# Substitutions in a minibinder against an AraC effector-binding domain-containing protein

The target is an AraC effector-binding domain-containing protein from Actinomycetes.

Target sequence: MEPTIVQRPEQPYLGRRESITMTEFARVADHLPTMFAGLASRGVPVAGAPFFRYREIEMAAEMVVEAGIPVAGPVEVDGPGFAGTLPAGRYVTVAHVGHPDELMAVTARLLDWAQDRGLTWDMTPTPTGEVWGCRLEMLMTNPAEQPDMHQWETVLLFKLAD

Starting minibinder: MSRKELLIGIERVIAQISAYSAGVNLLEMSEEDIKELFEKWEKSLVDYIRELFEKNGIDDEEELEEAIEEAKEMLEERAEKMIEMSRELKEEYQ

Here is the predicted structure of the unmutated complex.
Amino acid sequence: MEPTIVQRPEQPYLGRRESITMTEFARVADHLPTMFAGLASRGVPVAGAPFFRYREIEMAAEMVVEAGIPVAGPVEVDGPGFAGTLPAGRYVTVAHVGHPDELMAVTARLLDWAQDRGLTWDMTPTPTGEVWGCRLEMLMTNPAEQPDMHQWETVLLFKLAD
Amino acid sequence: MSRKELLIGIERVIAQISAYSAGVNLLEMSEEDIKELFEKWEKSLVDYIRELFEKNGIDDEEELEEAIEEAKEMLEERAEKMIEMSRELKEEYQ
Repeated sequence: MEPTIVQRPEQPYLGRRESITMTEFARVADHLPTMFAGLASRGVPVAGAPFFRYREIEMAAEMVVEAGIPVAGPVEVDGPGFAGTLPAGRYVTVAHVGHPDELMAVTARLLDWAQDRGLTWDMTPTPTGEVWGCRLEMLMTNPAEQPDMHQWETVLLFKLAD
Repeated sequence: MSRKELLIGIERVIAQISAYSAGVNLLEMSEEDIKELFEKWEKSLVDYIRELFEKNGIDDEEELEEAIEEAKEMLEERAEKMIEMSRELKEEYQ
């Protein structure tokens, strides 16, 4: 699929943050069941698909990654989580239907697509890596309803500079 | 594809299963329901590994069996964690 540019409003979310490597995604993802249960127990509806938000990507392949659940407005934080906000602005977006292991290639193509068009990311270089304003993987498919991984949809959303 | 790259791919799939399992209400699922769900995902994961070996021209049956066994063990550990989380959540919220 070809990337597009979309305008997004601010989006509140409930988040948990971890420092992980590429083989440790479970450490951040495992917060999601307790976060969903907490919201459900308080009658707080979710406002969209859960996501990973990449805050920092370091040259040593370490990352600061959040697991997030969109919500309609600010929520009371229960436990070690935090209330966050996805910034309003322009995002390059692409949908991928297929195995999650293909996402690295999809990401590389999205980055190349934007570079070819002279677009500037909301990203700040650091001595050790990159700090991103908002770089998302939205997990659109419920694997309980669709066990066939070829049919799993992931939406990438990478924020452009203002 | 190296074995390291294969394990990274498998870990990504398991992380997405974990993320999407949060979309199922652990407060309302029985342990039997959770086990059945993971059995379906195990089948899908095994099919994925066979497809990867085929796509990459890897025909070493012993290596395929080892990769499948490792993936099954990883998924079983995740199922046990989800069941434990379900028990803890039910104690807290019910």

All structures and changes in binding described here are predicted by computation, and none is measured.

## E11Y+Y20D+S44L

In the starting binder, Glu11 rests against target Thr23, and Ser44 hydrogen-bonds to the backbone of target Pro147. Binder Tyr20 lies along the target from Leu139 to Pro143, bonding to the backbone of Leu139, Met140 and Thr141.

The candidate underperforms the start in silico by a wide margin and is dropped. It cannot be placed reliably on the target, so its contacts are unknown. Exchanging a well-packed ring for a short, charged side chain is a plausible cause, although the substitutions cannot be separated.

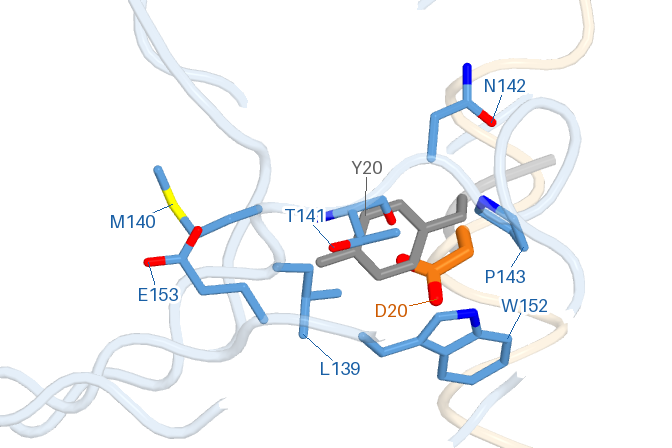
Y20D near target Leu139 to Pro143, Trp152 and Glu153, with the old side chain gray, the new one orange and target residues blue. Here and below, any dashes link polar atoms that lie close in one sampled model; the text follows the consensus of the predictions, so the two can differ.

## R12F+A22W+E51D

Binder Arg12 lies against target Phe25 and forms a salt bridge with Glu137. Ala22, in a binder loop, touches target Pro33 and Phe36, while binder Glu51 hydrogen-bonds to target His150.

Predicted binding is about the same, so the start remains the current lead. Phe12 shifts to target Asp101 and Met104, and Asp51 has no lasting partner. Trp22 reaches a broad target patch including Leu32, Phe36, Pro50 and Leu139, and this packing may offset the lost polar interactions.

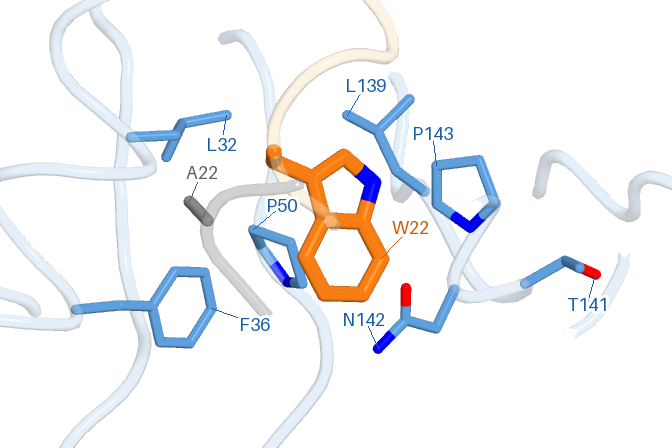
A22W among target Leu32, Phe36, Pro50, Leu139 and Thr141 to Pro143.

## Y20W

This substitution enlarges the ring in binder helix 1 that covers target Leu139 to Pro143.

The candidate is predicted to bind more tightly and becomes the current lead. Trp20 bonds to the backbone of target Thr141, packs along Thr141 to Pro143 and newly reaches Pro50. The indole probably suits this proline-lined surface because it combines a broad nonpolar face with a hydrogen-bond donor. The gain comes despite the loss of the salt bridge between binder Lys81 and target Asp30.

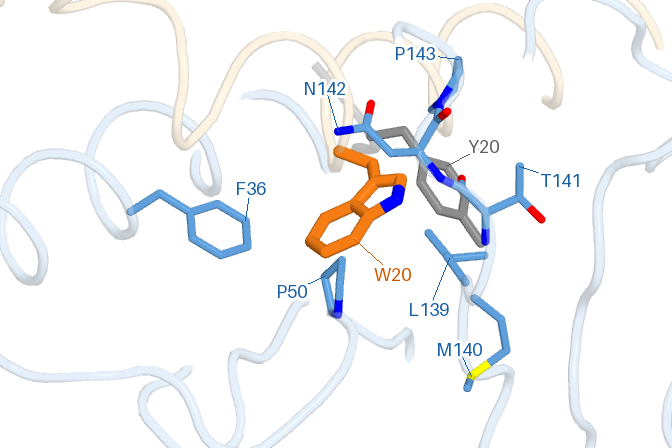
Y20W beside target Phe36, Pro50 and Leu139 to Pro143.

## S18W+S21M+L89N

Binder Ser18 touches target Ala29 and hydrogen-bonds to Asp30. In the binder's loop, Ser21 has no regular partner, while Leu89 in helix 4 meets target Thr34 and Ala37.

Together the substitutions are predicted to destabilize the complex, and they are discarded. Trp18 lies on target Asp30 and Pro33 and bonds to the Asp30 backbone, but neither Met21 nor Asn89 holds a contact. Losing the small serine or the leucine's packing could be responsible.

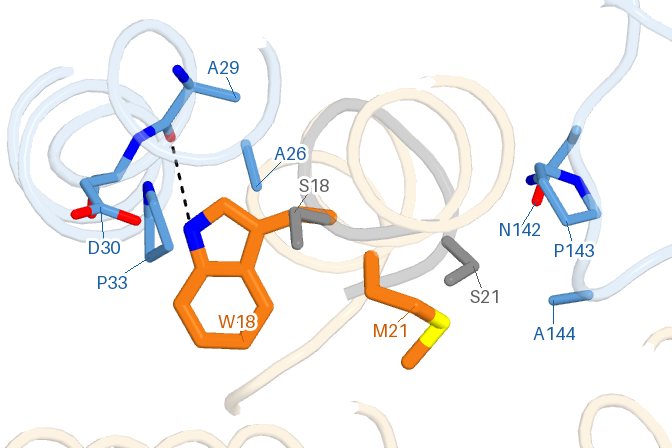
S18W+S21M with target Ala26, Ala29, Asp30, Pro33 and Asn142 to Ala144.

## R12N+S44L+Y93D

In the current lead, Arg12 engages target Phe25 and Glu137, and Ser44 bonds to the target's Pro147 backbone while touching Met149. Binder Tyr93 covers target Ala37, Gly38 and Ser41.

This candidate is predicted to bind far more weakly and is set aside. Asn12 only grazes target Phe25, Leu44 touches target Pro147 without the hydrogen bond, and Asp93 disengages. Interactions are lost at all the substituted positions, and the costs probably accumulate.

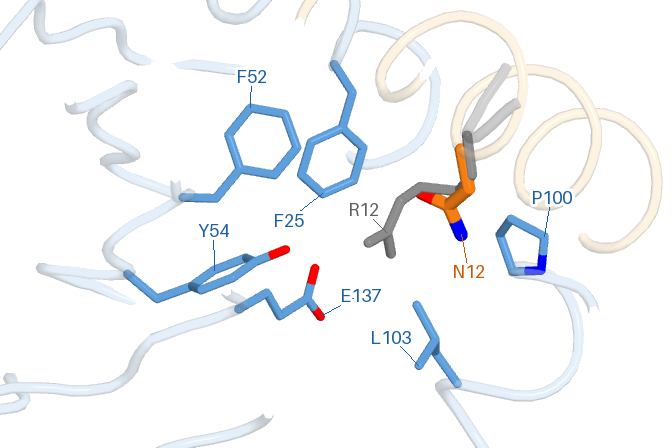
R12N with target Phe25, Phe52, Tyr54, Pro100, Leu103 and Glu137.

## L27M+L37W+Y93T

Binder Leu27 and Leu37 contact target Ala37 and Ala144, respectively, and binder Tyr93 lies on the target helix bearing Ala37, Gly38 and Ser41.

In silico the combination underperforms the current lead, which stays in place. Met27 scarcely reaches target Ala37, Trp37 finds no partner beyond target Ala144, and Thr93 makes no persistent contact. Binder Trp41 also loses its bond to the target's Pro143 backbone. Poorer coverage of the target helix may contribute.

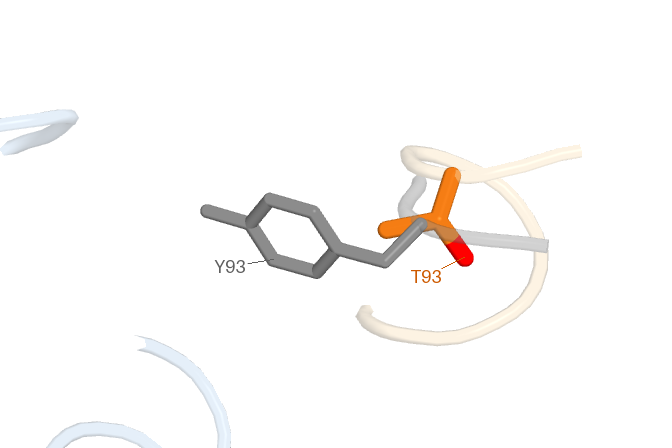
Y93T, with the old binder overlaid on the new pose and no target residue near enough to draw.

## Q16M

Gln16, in binder helix 1, sits among target Leu139, Pro143 and Trp152 and hydrogen-bonds to the Thr141 backbone.

With methionine here, the design is predicted to bind more weakly, so glutamine stays. Met16 packs against target Pro100, Leu139 and Trp152 but cannot replace the amide's hydrogen bond. Although its lining is largely nonpolar, the site appears to reward a side chain that also pairs with backbone.

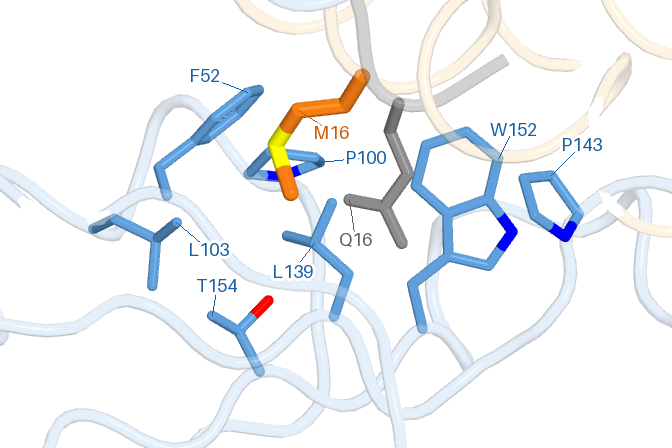
Q16M amid target residues including Pro100, Leu139, Pro143 and Trp152.

## V13I

Binder Val13, also in helix 1, contacts target His99, Pro100, Met149 and Trp152.

The candidate roughly matches the current lead in silico and is not adopted. Ile13 keeps the same partners except His99, suggesting that the patch accepts a slightly larger branched side chain without benefiting from it.

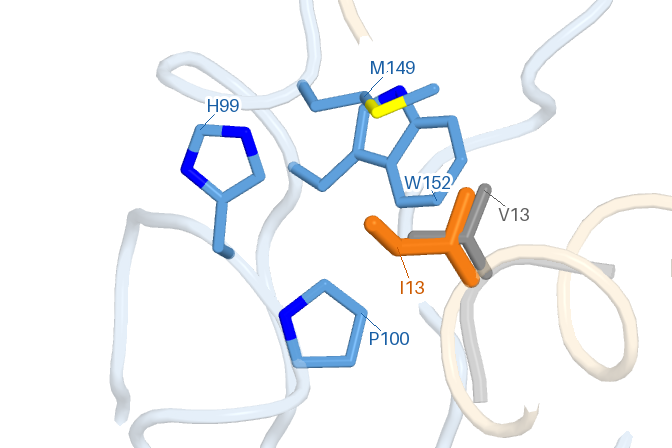
V13I against target His99, Pro100, Met149 and Trp152.

## M85R

Met85, in binder helix 4, rests on target Pro33.

Arginine is predicted to destabilize the complex and is not kept. Arg85 leaves the proline and merely brushes target Thr34. A charged guanidinium group is probably a poor replacement for methionine against the nonpolar proline ring.

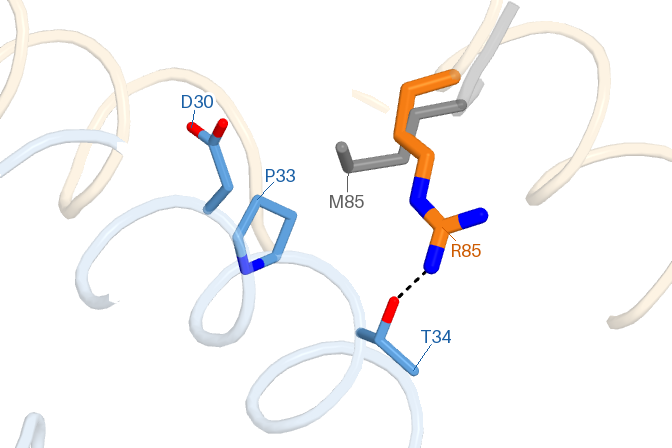
M85R near target Asp30, Pro33 and Thr34.

## Y48H

From binder helix 3, Tyr48 lies against target His99 and Asp101 and hydrogen-bonds to the latter.

The histidine variant outperforms the current lead in silico and replaces it, carrying Y20W along. His48 retains those interactions and adds packing and a hydrogen bond with target His150. The compact imidazole, able to donate and accept hydrogen bonds, seems to fit this polar cluster better than the longer phenol.

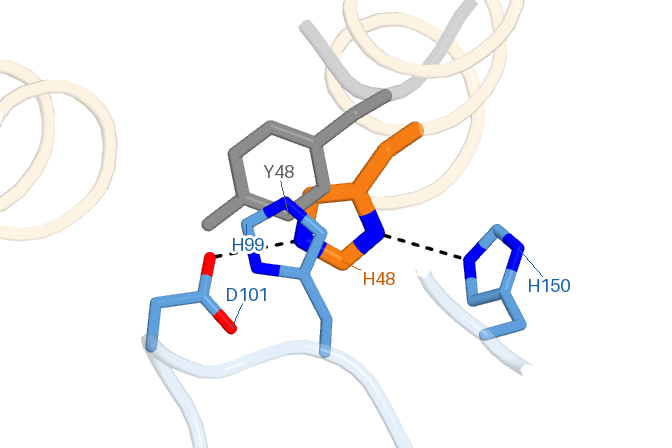
Y48H with target His99, Asp101 and His150.

## R12F

Binder Arg12, which touches target Phe25 and pairs with Glu137, is now replaced on its own.

The resulting design is predicted to bind more weakly, and arginine is retained. Phe12 contacts target Phe25 and Pro100, but this packing apparently cannot repay the lost salt bridge. The result also suggests that the accompanying substitutions masked a cost in R12F+A22W+E51D, although that candidate has a different background.

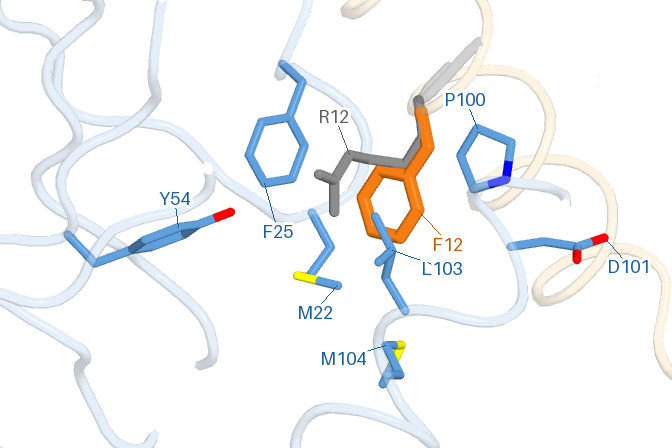
R12F among target residues including Phe25, Tyr54, Pro100 and Met104.

## W41Y

Trp41, in binder helix 3, lies across target Pro143, Pro147 and Met149 and bonds to the Pro143 backbone.

Predicted binding hardly changes, and the current lead keeps tryptophan. Tyr41 still covers both prolines and bonds instead to the backbone of target Ala144. This target loop seems to accept either aromatic hydrogen-bond donor.

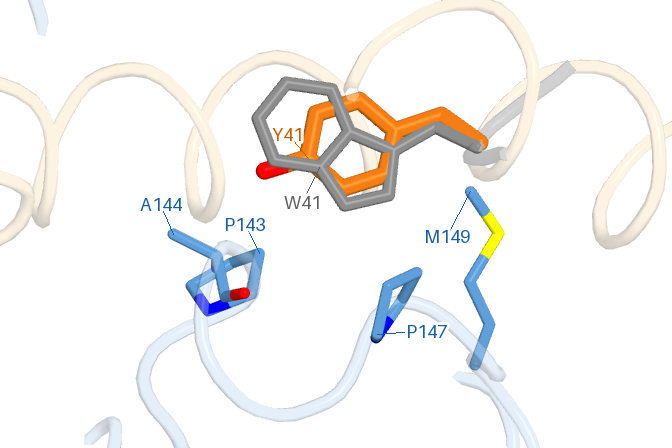
W41Y beside target Pro143, Ala144, Pro147 and Met149.

## V24D+W41Y+L89Q

Val24, in binder helix 2, only skims target Asn142. Binder Trp41 covers target Pro143, Pro147 and Met149, and binder Leu89 now touches target Pro33.

This combination is predicted to stabilize the complex, and all three substitutions join Y20W+Y48H in the current lead. Tyr41 keeps the tryptophan's packing partners and bonds to the backbone of both target Pro143 and Ala144. Neither Asp24 nor Gln89 contacts the target consistently. Because W41Y alone is neutral, the gain seems to need at least one of the other substitutions, but the contacts do not show why.

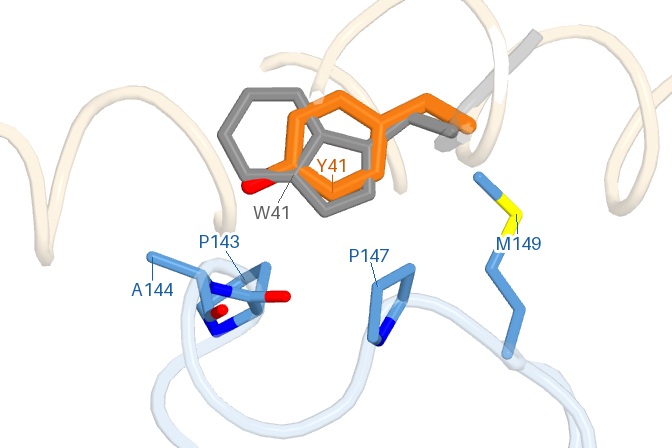
W41Y in the combined candidate, with target Pro143, Ala144, Pro147 and Met149.

## S44D

Ser44, in binder helix 3, now sits against target Met149 and hydrogen-bonds to its backbone.

The candidate underperforms heavily in silico and is rejected. Asp44 makes only glancing contact with target Pro147, Asp148 and Met149, and binder Glu51 loses its bond to target His150. A carboxylate cannot donate a hydrogen bond and may be repelled by target Asp148. Both candidates containing S44L also fare very poorly, which is consistent with a need for a small hydroxyl side chain.

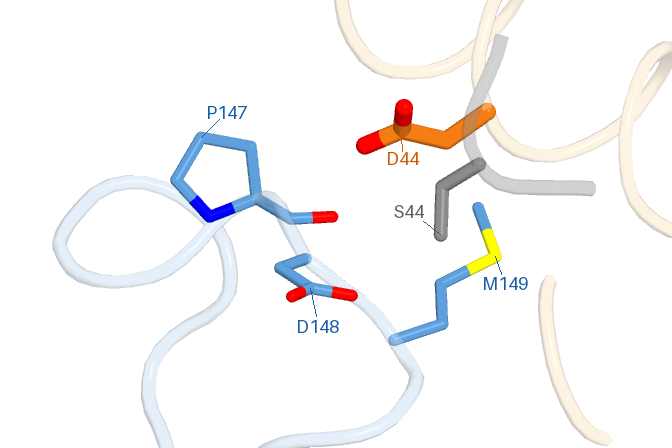
S44D next to target Pro147, Asp148 and Met149.

## S18H

Ser18, in binder helix 1, hydrogen-bonds to target Asp30.

The histidine variant is predicted to bind more weakly, leaving the current lead unchanged. His18 lies against target Asp30 and Pro33 without the hydrogen bond. As may also be true of S18W, added bulk seems a poor exchange for serine's pairing with the carboxylate.

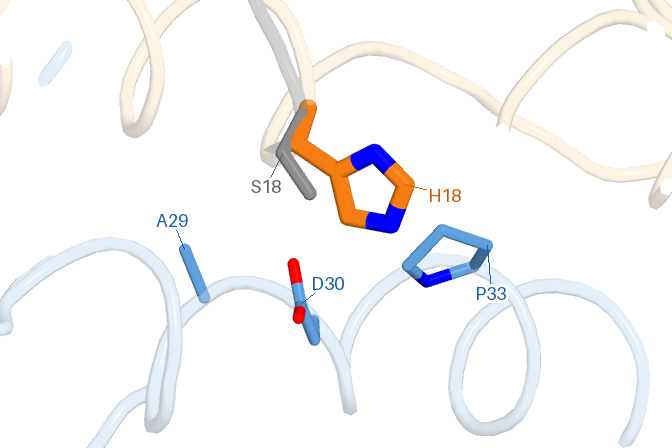
S18H near target Ala29, Asp30 and Pro33.

## Y20W+V24D+W41Y+Y48H+L89Q

The best design carries these five substitutions. It is predicted to bind far more tightly than the start, and its interface is modelled with confidence.

Final sequence: MSRKELLIGIERVIAQISAWSAGDNLLEMSEEDIKELFEKYEKSLVDHIRELFEKNGIDDEEELEEAIEEAKEMLEERAEKMIEMSREQKEEYQ

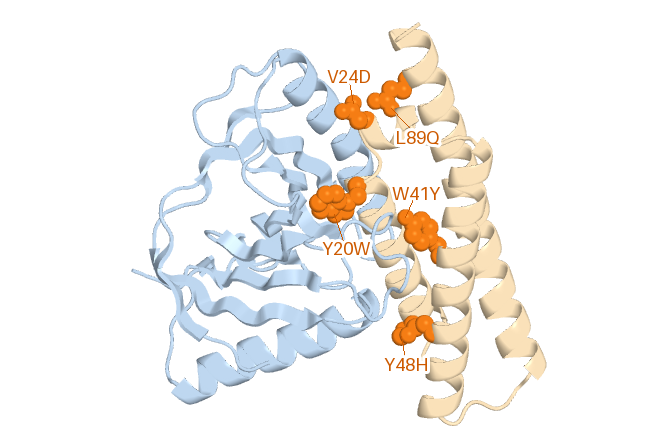
The whole final complex, with the target pale blue, the binder pale orange and side chains that differ from the start as orange spheres.

The predictions favor side chains that pack while also making a polar interaction. Along the target segment from Leu139 to Met149, this means tryptophan at binder position 20, tyrosine or tryptophan at 41, glutamine at 16 and a small serine at 44, each bonded to target backbone. Histidine at binder position 48 suits target His99, Asp101 and His150, while binder Arg12 and Ser18 complement target Glu137 and Asp30, respectively. Nonpolar contact comes from valine or isoleucine at binder position 13 and methionine at 85.

The predictions disfavor removing the polar groups at binder positions 12 and 16, enlarging 18, or introducing aspartate at 44 or arginine at 85. Aspartate at 20 and leucine at 44 also look unfavorable, although that evidence comes only from combined substitutions.